# Tuning a nanobody against the UPF0102 protein EYQ27_14335

The starting design was a 120-residue nanobody modelled against UPF0102 protein EYQ27_14335 from Gemmatimonadota.

Starting nanobody: QLQLVETGGGLVKPGGSLRLSCVVSGFTLSDYLMAWVRQAPGKELEWVSDITPDVGLSYYADSVKGRFTISTDNAKNTLYLQMSSLKPEDTAVYYCARIEFSGGRAFVYWGQGTQVTVSS

Target: MAVSPHHGPHALGRRGEQLAIQYLSAAGWTILAGNYRFGRREVDLVVRRAGLIAFVEVKTRAGDGYGRPEDALTWKKRREIEAVAAEYLVRHPVHEAQIRFDVIAIEVGPDRGVTRLEHIEDAWRPGWR

Computed backbone of the complex, before any changes:
Amino acid sequence: MAVSPHHGPHALGRRGEQLAIQYLSAAGWTILAGNYRFGRREVDLVVRRAGLIAFVEVKTRAGDGYGRPEDALTWKKRREIEAVAAEYLVRHPVHEAQIRFDVIAIEVGPDRGVTRLEHIEDAWRPGWR
Amino acid sequence: QLQLVETGGGLVKPGGSLRLSCVVSGFTLSDYLMAWVRQAPGKELEWVSDITPDVGLSYYADSVKGRFTISTDNAKNTLYLQMSSLKPEDTAVYYCARIEFSGGRAFVYWGQGTQVTVSS
């Protein structure tokens, strides 16, 4: 069977998450959790470097013409990630940790090569605005 | 100045119902992520339910889904947990919590808790 194993949006999303993990690991982050869930809500990655815990949402796109990755991250989604982070921190106490909410935006070309990877540190703060 | 006061706990038989209330003062309830968190004797804290009033979303632990309902009355600055079909494993101290992210850190403000005991 001649099958291209990674077509469609869900395969692209898994590829993006793998790329984000590789990037974060190479940048010295420890992956504490992937696809951390409470109920139907999920944050893609929970990562730690020294005294900082980041809750990371990965946005993967094919092609061009879409705005900035943080522009697609709705107010409602931000609140959902914040709630998951709160649940995580209550369940996994980390003394005196700083926390941050990040976005990793990834664009993949027609040949499945990465054309852009952007780690947007501190992409939003709870209560921002 | 900031206060969270839980009431409504008590002794109830299995299958019974209770409504917990958390009256808050010193802040506007609808501005914050609010949660009910419980601790059974000798157990770790368990996140039961939360509500994000500004987006109108509520979520539940699998252990209580379908039996518990979180809600708010913003005019009364009160958070509720309606509990039905109660089971002995729901026995715990129930805490109202406000979650605040400030200065790059998370702060959890707790009430004193209210005891729920489900026993025949």

The nanobody lay across a target helix, with binder L33, L45, W47, I99 and F101 covering the stretch from target E82 to V90. On one side, CDR2 met target F38 and the basic residues R40, R41, K76 and R79. On the other, CDR3 reached target E96, Q98 and I99.

All structures and effects described here were computed, and none was measured. Numbering is sequential along each chain and follows no antibody scheme. Each trial was compared with the baseline, the best design up to that point.

## Trial 1: L33V

The CDR1 substitution L33V gave a large predicted loss. Leucine had rested against target A83, whereas the valine variant could not be placed reliably. Valine is shorter and branches next to the backbone, so it may have failed to reach the small alanine.

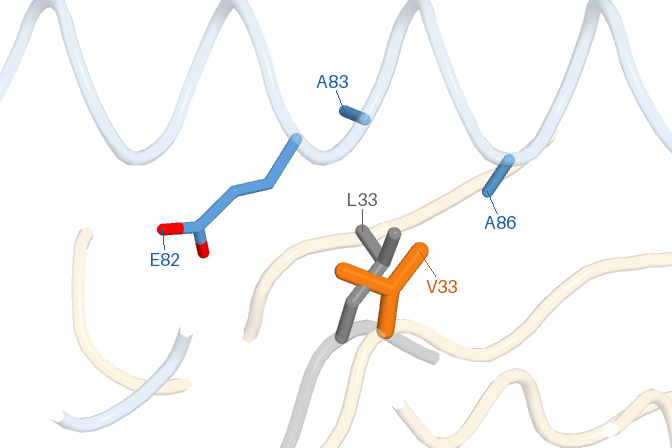
Binder L33V, with the old side chain in gray, the new one in orange and target E82, A83 and A86 in blue. Dashes in these pictures mark polar contacts in a single prediction; the description keeps to bonds found in a majority of the models.

## Trial 2: D54R and R105I

Together, D54R in CDR2 and R105I in CDR3 were predicted to be tolerated, and the baseline stayed unchanged. Binder D54 had formed a salt bridge with target R79, and binder R105 another with target E96. The new arginine found no lasting partner, while the isoleucine only grazed target A97, Q98 and I99. Neither bridge appeared essential in this combination.

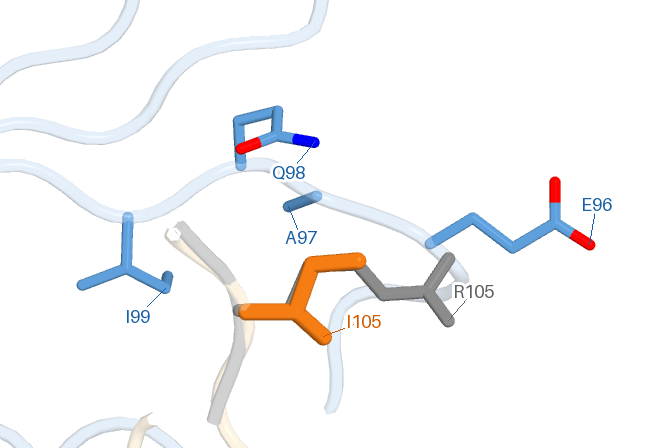
Binder R105I beside target E96, A97, Q98 and I99.

## Trial 3: Y59W

Y59W in CDR2 was expected to reduce affinity. Tyrosine had lain against target F38, R40 and R41 and formed a hydrogen bond to target E80. Tryptophan is bulkier and lacks the hydroxyl, and either difference could have mattered, but the new complex was too uncertain to tell.

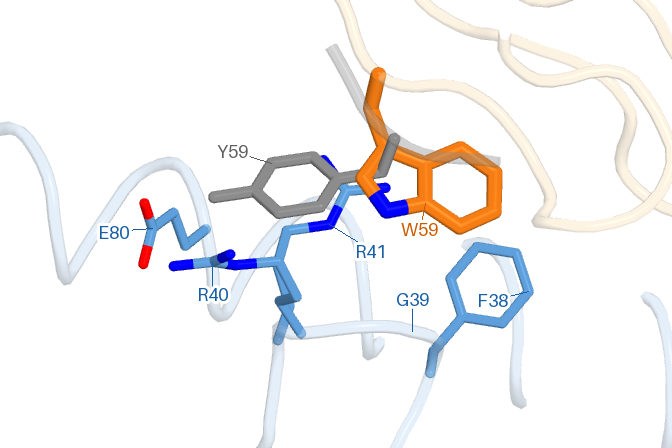
Binder Y59W with target F38, G39, R40, R41 and E80.

## Trial 4: S102R

S102R in CDR3 left predicted affinity about the same and was not kept. Neither serine nor arginine engaged the target consistently, which probably explains why the added size and charge mattered so little.

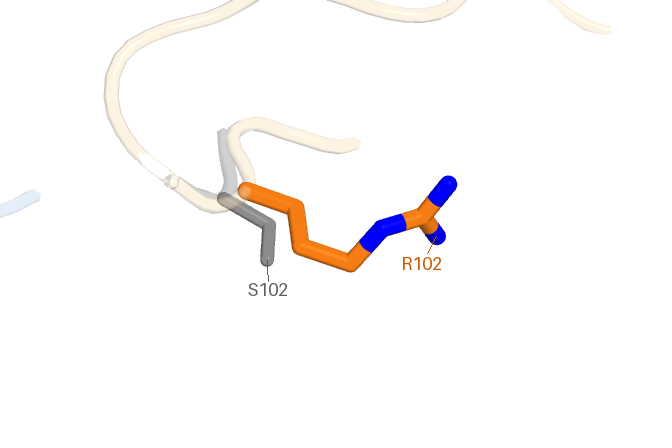
Binder S102R, with no target residue near enough to draw.

## Trial 5: I99M and G104Y

The CDR3 pair I99M and G104Y was predicted to be severely damaging. Binder I99 had touched target A86, and binder G104 had shared a backbone hydrogen bond with target I99. No dependable arrangement emerged for the variant, so the loss could not be assigned to the flexible methionine or the bulky tyrosine individually.

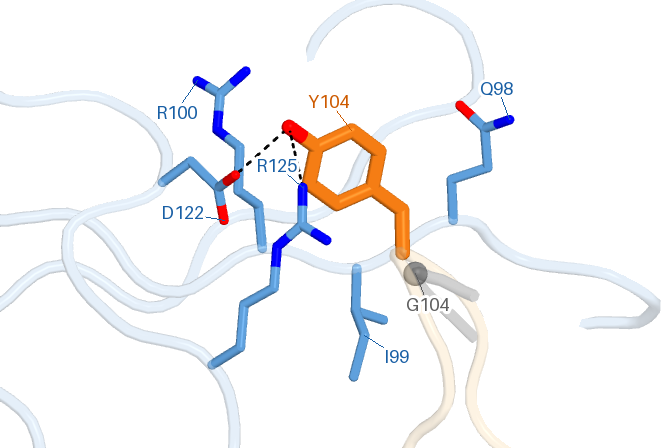
Binder G104Y near target Q98, I99, R100, D122 and R125.

## Trial 6: D50H and G103H

Combining D50H in CDR2 with G103H in CDR3 produced a large predicted loss. Binder D50 had made a salt bridge with target R41, while binder G103 had merely brushed target Q98. Histidine cannot supply the negative charge for that bridge, and replacing glycine can strain a loop. With no trustworthy model of the variant, both explanations remained open.

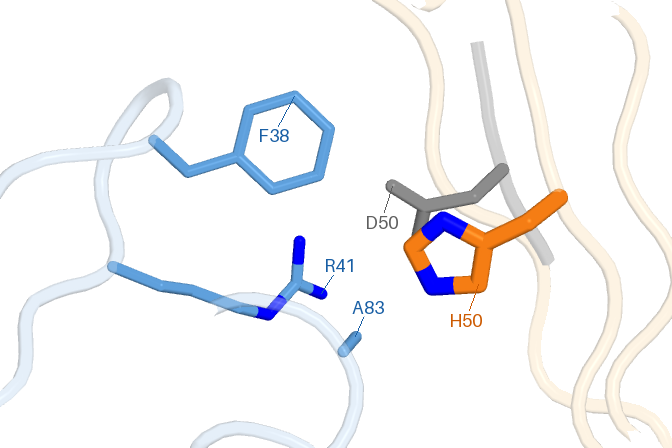
Binder D50H with target F38, R41 and A83.

## Trial 7: F101N

F101N in CDR3 was expected to reduce affinity sharply. The binder's aromatic ring had nestled among target E82, A86, I99, F101 and P126, a mostly nonpolar site between helix and strand. Small, polar asparagine probably could not fill it, and the nanobody no longer took up a well-defined position.

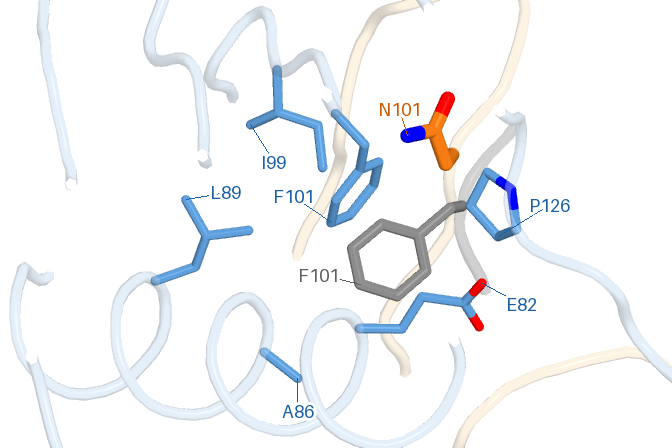
Binder F101N among target E82, A86, L89, I99, F101 and P126.

## Trial 8: L33M and G103S

L33M in CDR1 with G103S in CDR3 was predicted to be neutral, and neither was carried forward. Methionine, long and nonpolar, preserved leucine's contact with target A83. Serine lacked glycine's faint touch on target Q98, and binder A61 lost contact with target F38, at no evident net cost.

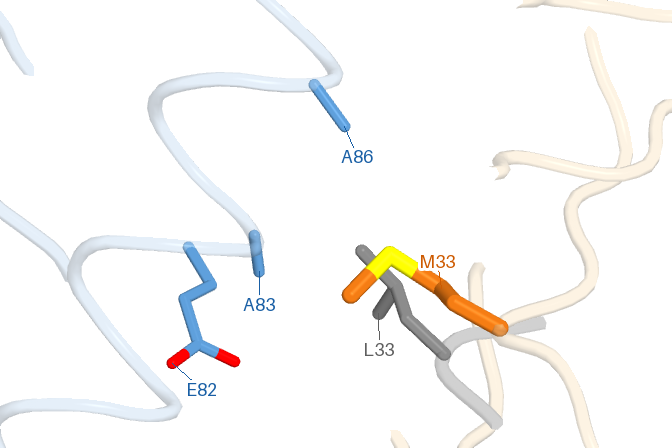
Binder L33M beside target E82, A83 and A86.

## Trial 9: F101T

F101T in CDR3 brought a large predicted loss. Where phenylalanine had sat between the target's helix and strand, threonine yielded no credible complex. Since asparagine had fared similarly, the site seemed to need a large hydrophobic group, for which threonine's methyl was a poor replacement.

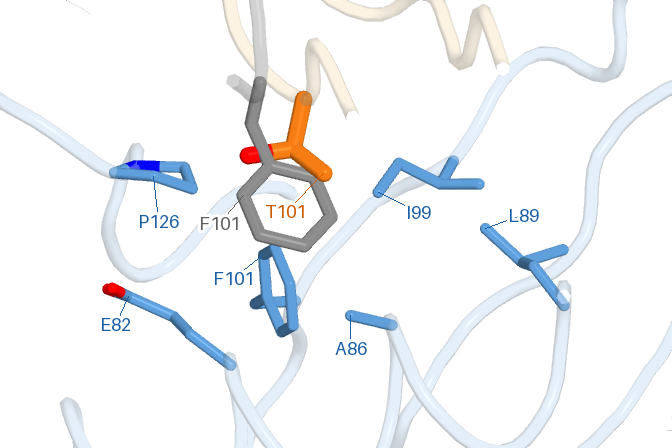
Binder F101T among target E82, A86, L89, I99, F101 and P126.

## Trial 10: L33D

L33D in CDR1 was predicted to be damaging. It replaced the leucine on target A83 with a short, charged side chain, and the nanobody's placement became uncertain. A carboxylate plausibly suited neither the nonpolar alanine nor nearby target E82. The contacts did not explain why valine had cost more.

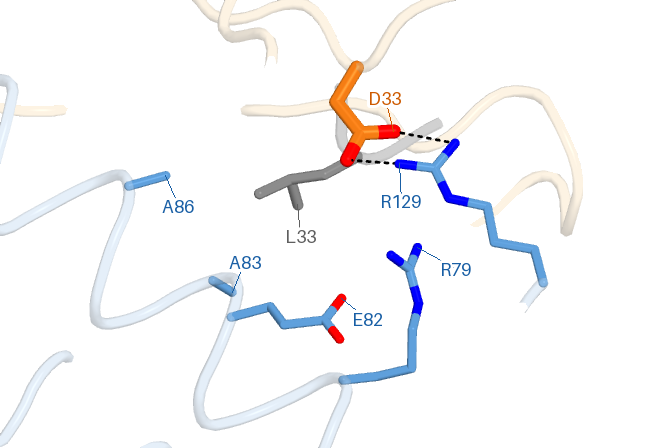
Binder L33D near target R79, E82, A83, A86 and R129.

## Trial 11: L33F

L33F in CDR1 was predicted to be tolerated, and the baseline kept leucine. The ring retained the contact with target A83 and extended to A86. Meanwhile, binder F101 exchanged target F101 for A85, and binder A61 lost target F38. There seemed to be room for a larger hydrophobic residue, though these shifts may have offset its extra packing.

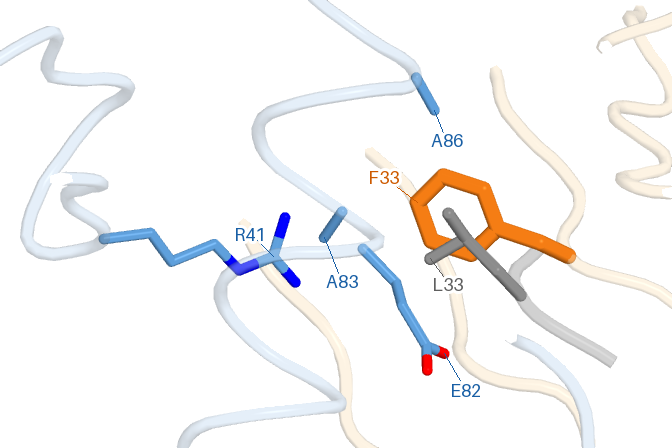
Binder L33F with target R41, E82, A83 and A86.

## Trial 12: D54G and R105K

D54G in CDR2 together with R105K in CDR3 gave a predicted gain, and both entered the baseline. Lysine preserved arginine's salt bridge with target E96 and its packing against Q98, while glycine gave up the bridge to target R79. Elsewhere, binder P53 met target W128, and binder F101 lost contact with target I99. Glycine may have let CDR2 settle more comfortably, but neither substitution was tested alone.

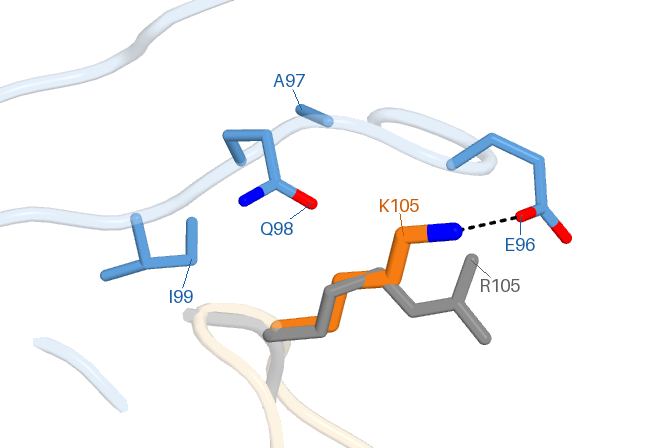
Binder R105K beside target E96, A97, Q98 and I99.

## Trial 13: A106L

A106L in CDR3 was expected to enhance affinity and was carried forward. Alanine had scarcely reached target L89 and I99, whereas leucine settled against target A86 and L89. Binder F101 also gained target A85. Better coverage of this nonpolar helix face apparently outweighed what was given up: binder L33 and P53 lost target W128, and binder I99 lost target A86.

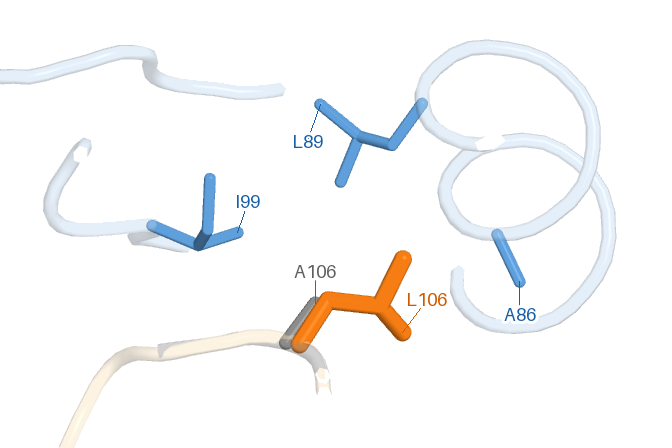
Binder A106L with target A86, L89 and I99.

## Trial 14: Y59E

Y59E in CDR2 was predicted to be advantageous and joined the baseline. In the preceding design, tyrosine had leaned on target R41 and hydrogen-bonded to E80. Glutamate instead ran along target F38, G39, R40 and R41, forming a salt bridge with R40 and a hydrogen bond to its backbone. Binder L57 also gained a backbone hydrogen bond to target R41. Given the result with tryptophan, this basic loop seemed to favor complementary charge over aromatic bulk.

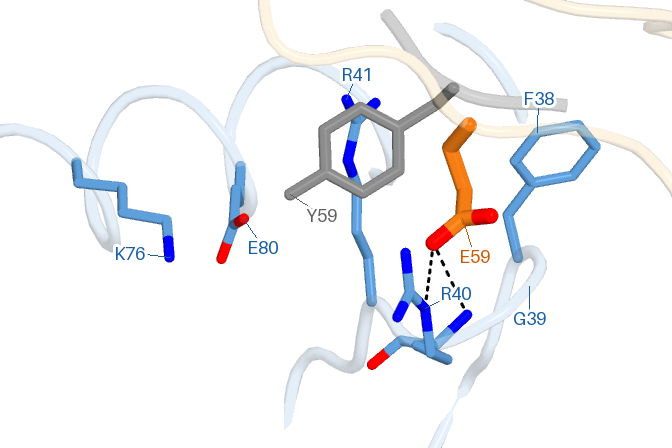
Binder Y59E with target F38, G39, R40, R41, K76 and E80.

## Trial 15: Y32W and D50Q

Pairing Y32W in CDR1 with D50Q in CDR2 led to a predicted loss. Tyrosine had only skimmed target R129, and tryptophan held no stable contact. Glutamine lay against target F38 and A83 but lacked aspartate's salt bridge with R41. Binder E59 picked up a bridge to that arginine, binder L57 lost its hydrogen bond to it, and binder V55 met target W75. Removing the charge was a plausible cause, although Y32W could have contributed.

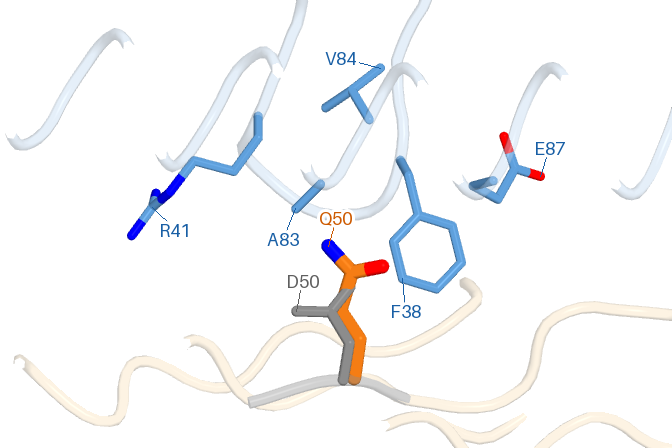
Binder D50Q near target F38, R41, A83, V84 and E87.

## Trial 16: L57E

With L57E in CDR2, predicted affinity was essentially unchanged, so leucine stayed. Glutamate kept the backbone hydrogen bond to target R41 and replaced packing against target K76 with a salt bridge. It also came close to target E80, whose repulsion may have cancelled the new attraction.

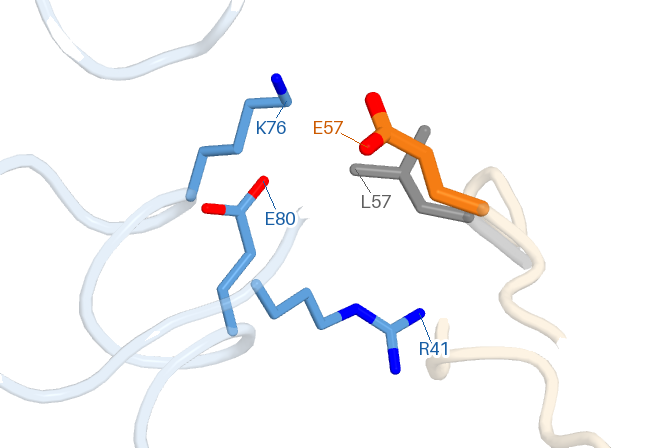
Binder L57E beside target R41, K76 and E80.

## Trial 17: G104I and L106V

The CDR3 substitutions G104I and L106V were together expected to reduce affinity. Isoleucine kept glycine's backbone hydrogen bond with target I99 and added contact with Q98. Valine touched target L89 and I99 but, unlike leucine, missed A86. Binder F101 lost target A85 and A86, although binder I99 regained the latter. Poorer coverage of the helix could explain the loss, but the two substitutions were not separated.

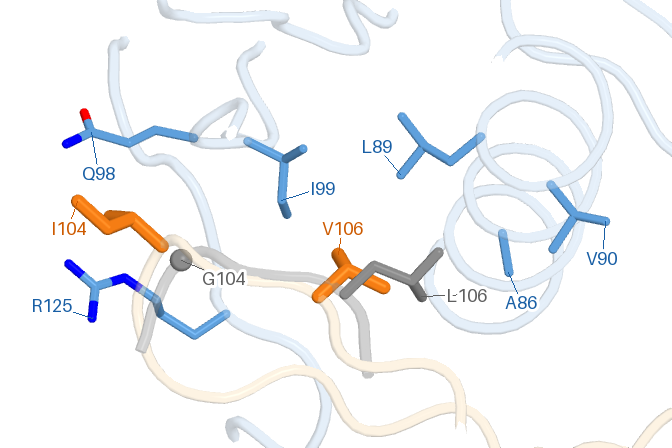
Binder G104I and L106V with target A86, L89, V90, Q98, I99 and R125.

## Trial 18: G104R

G104R in CDR3 was predicted to be tolerated but did not displace the baseline. The backbone hydrogen bond with target I99 persisted, and arginine added packing against target Q98 and a salt bridge with D122. The nearby positive charges of target R100 and R125 may have erased that benefit. Such a large residue fitting here suggested that size at this position did not by itself explain trial 5.

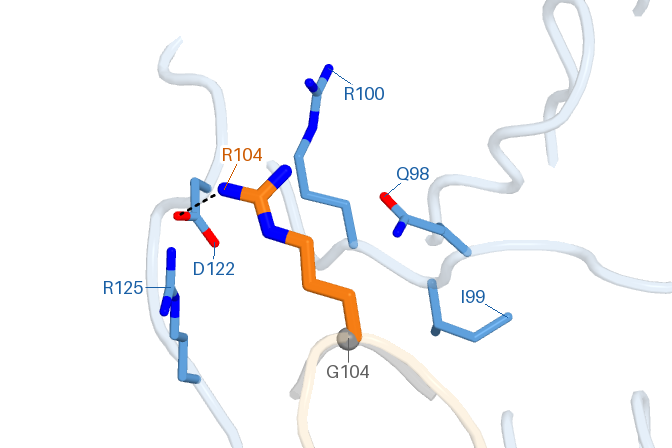
Binder G104R near target Q98, I99, R100, D122 and R125.

## The resulting design

The best design was the baseline set in trial 14. It carried D54G, Y59E, R105K and A106L, which amounted to a large predicted gain over the start, and its interface was modelled with confidence.

Final nanobody: QLQLVETGGGLVKPGGSLRLSCVVSGFTLSDYLMAWVRQAPGKELEWVSDITPGVGLSEYADSVKGRFTISTDNAKNTLYLQMSSLKPEDTAVYYCARIEFSGGKLFVYWGQGTQVTVSS

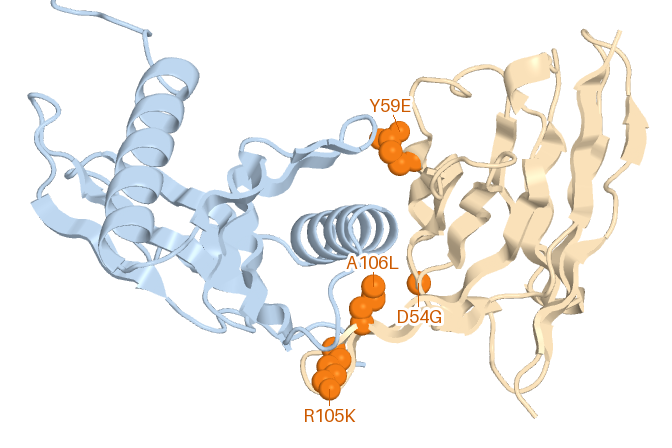
The whole final complex, with the target in pale blue, the binder in pale orange and the side chains that differ from the start as orange spheres.

## What this target wants from a binder

The predictions favored nonpolar coverage of the target helix from A83 to V90. This meant a large hydrophobic residue at binder position 101, here phenylalanine, and leucine at 106 to reach target A86 and L89. Binder position 33 accepted leucine, phenylalanine or, in a paired trial, methionine. Framework L45 and W47 completed this surface but were never varied.

Around target R40 and R41, the models favored acidic partners: glutamate at binder position 59 and probably aspartate at 50, which was only changed alongside other residues. Backbone hydrogen bonds from binder positions 57 and 104 could survive a change of side chain. Glycine at binder position 54 and lysine at 105 were favored as a pair.

The predictions argued against small polar residues at binder position 101, valine or aspartate at 33, tryptophan at 59 and, less certainly, valine at 106. They also gave no reason to add a salt bridge where the new side chain would meet a like charge on the target, as happened at binder positions 57 and 104.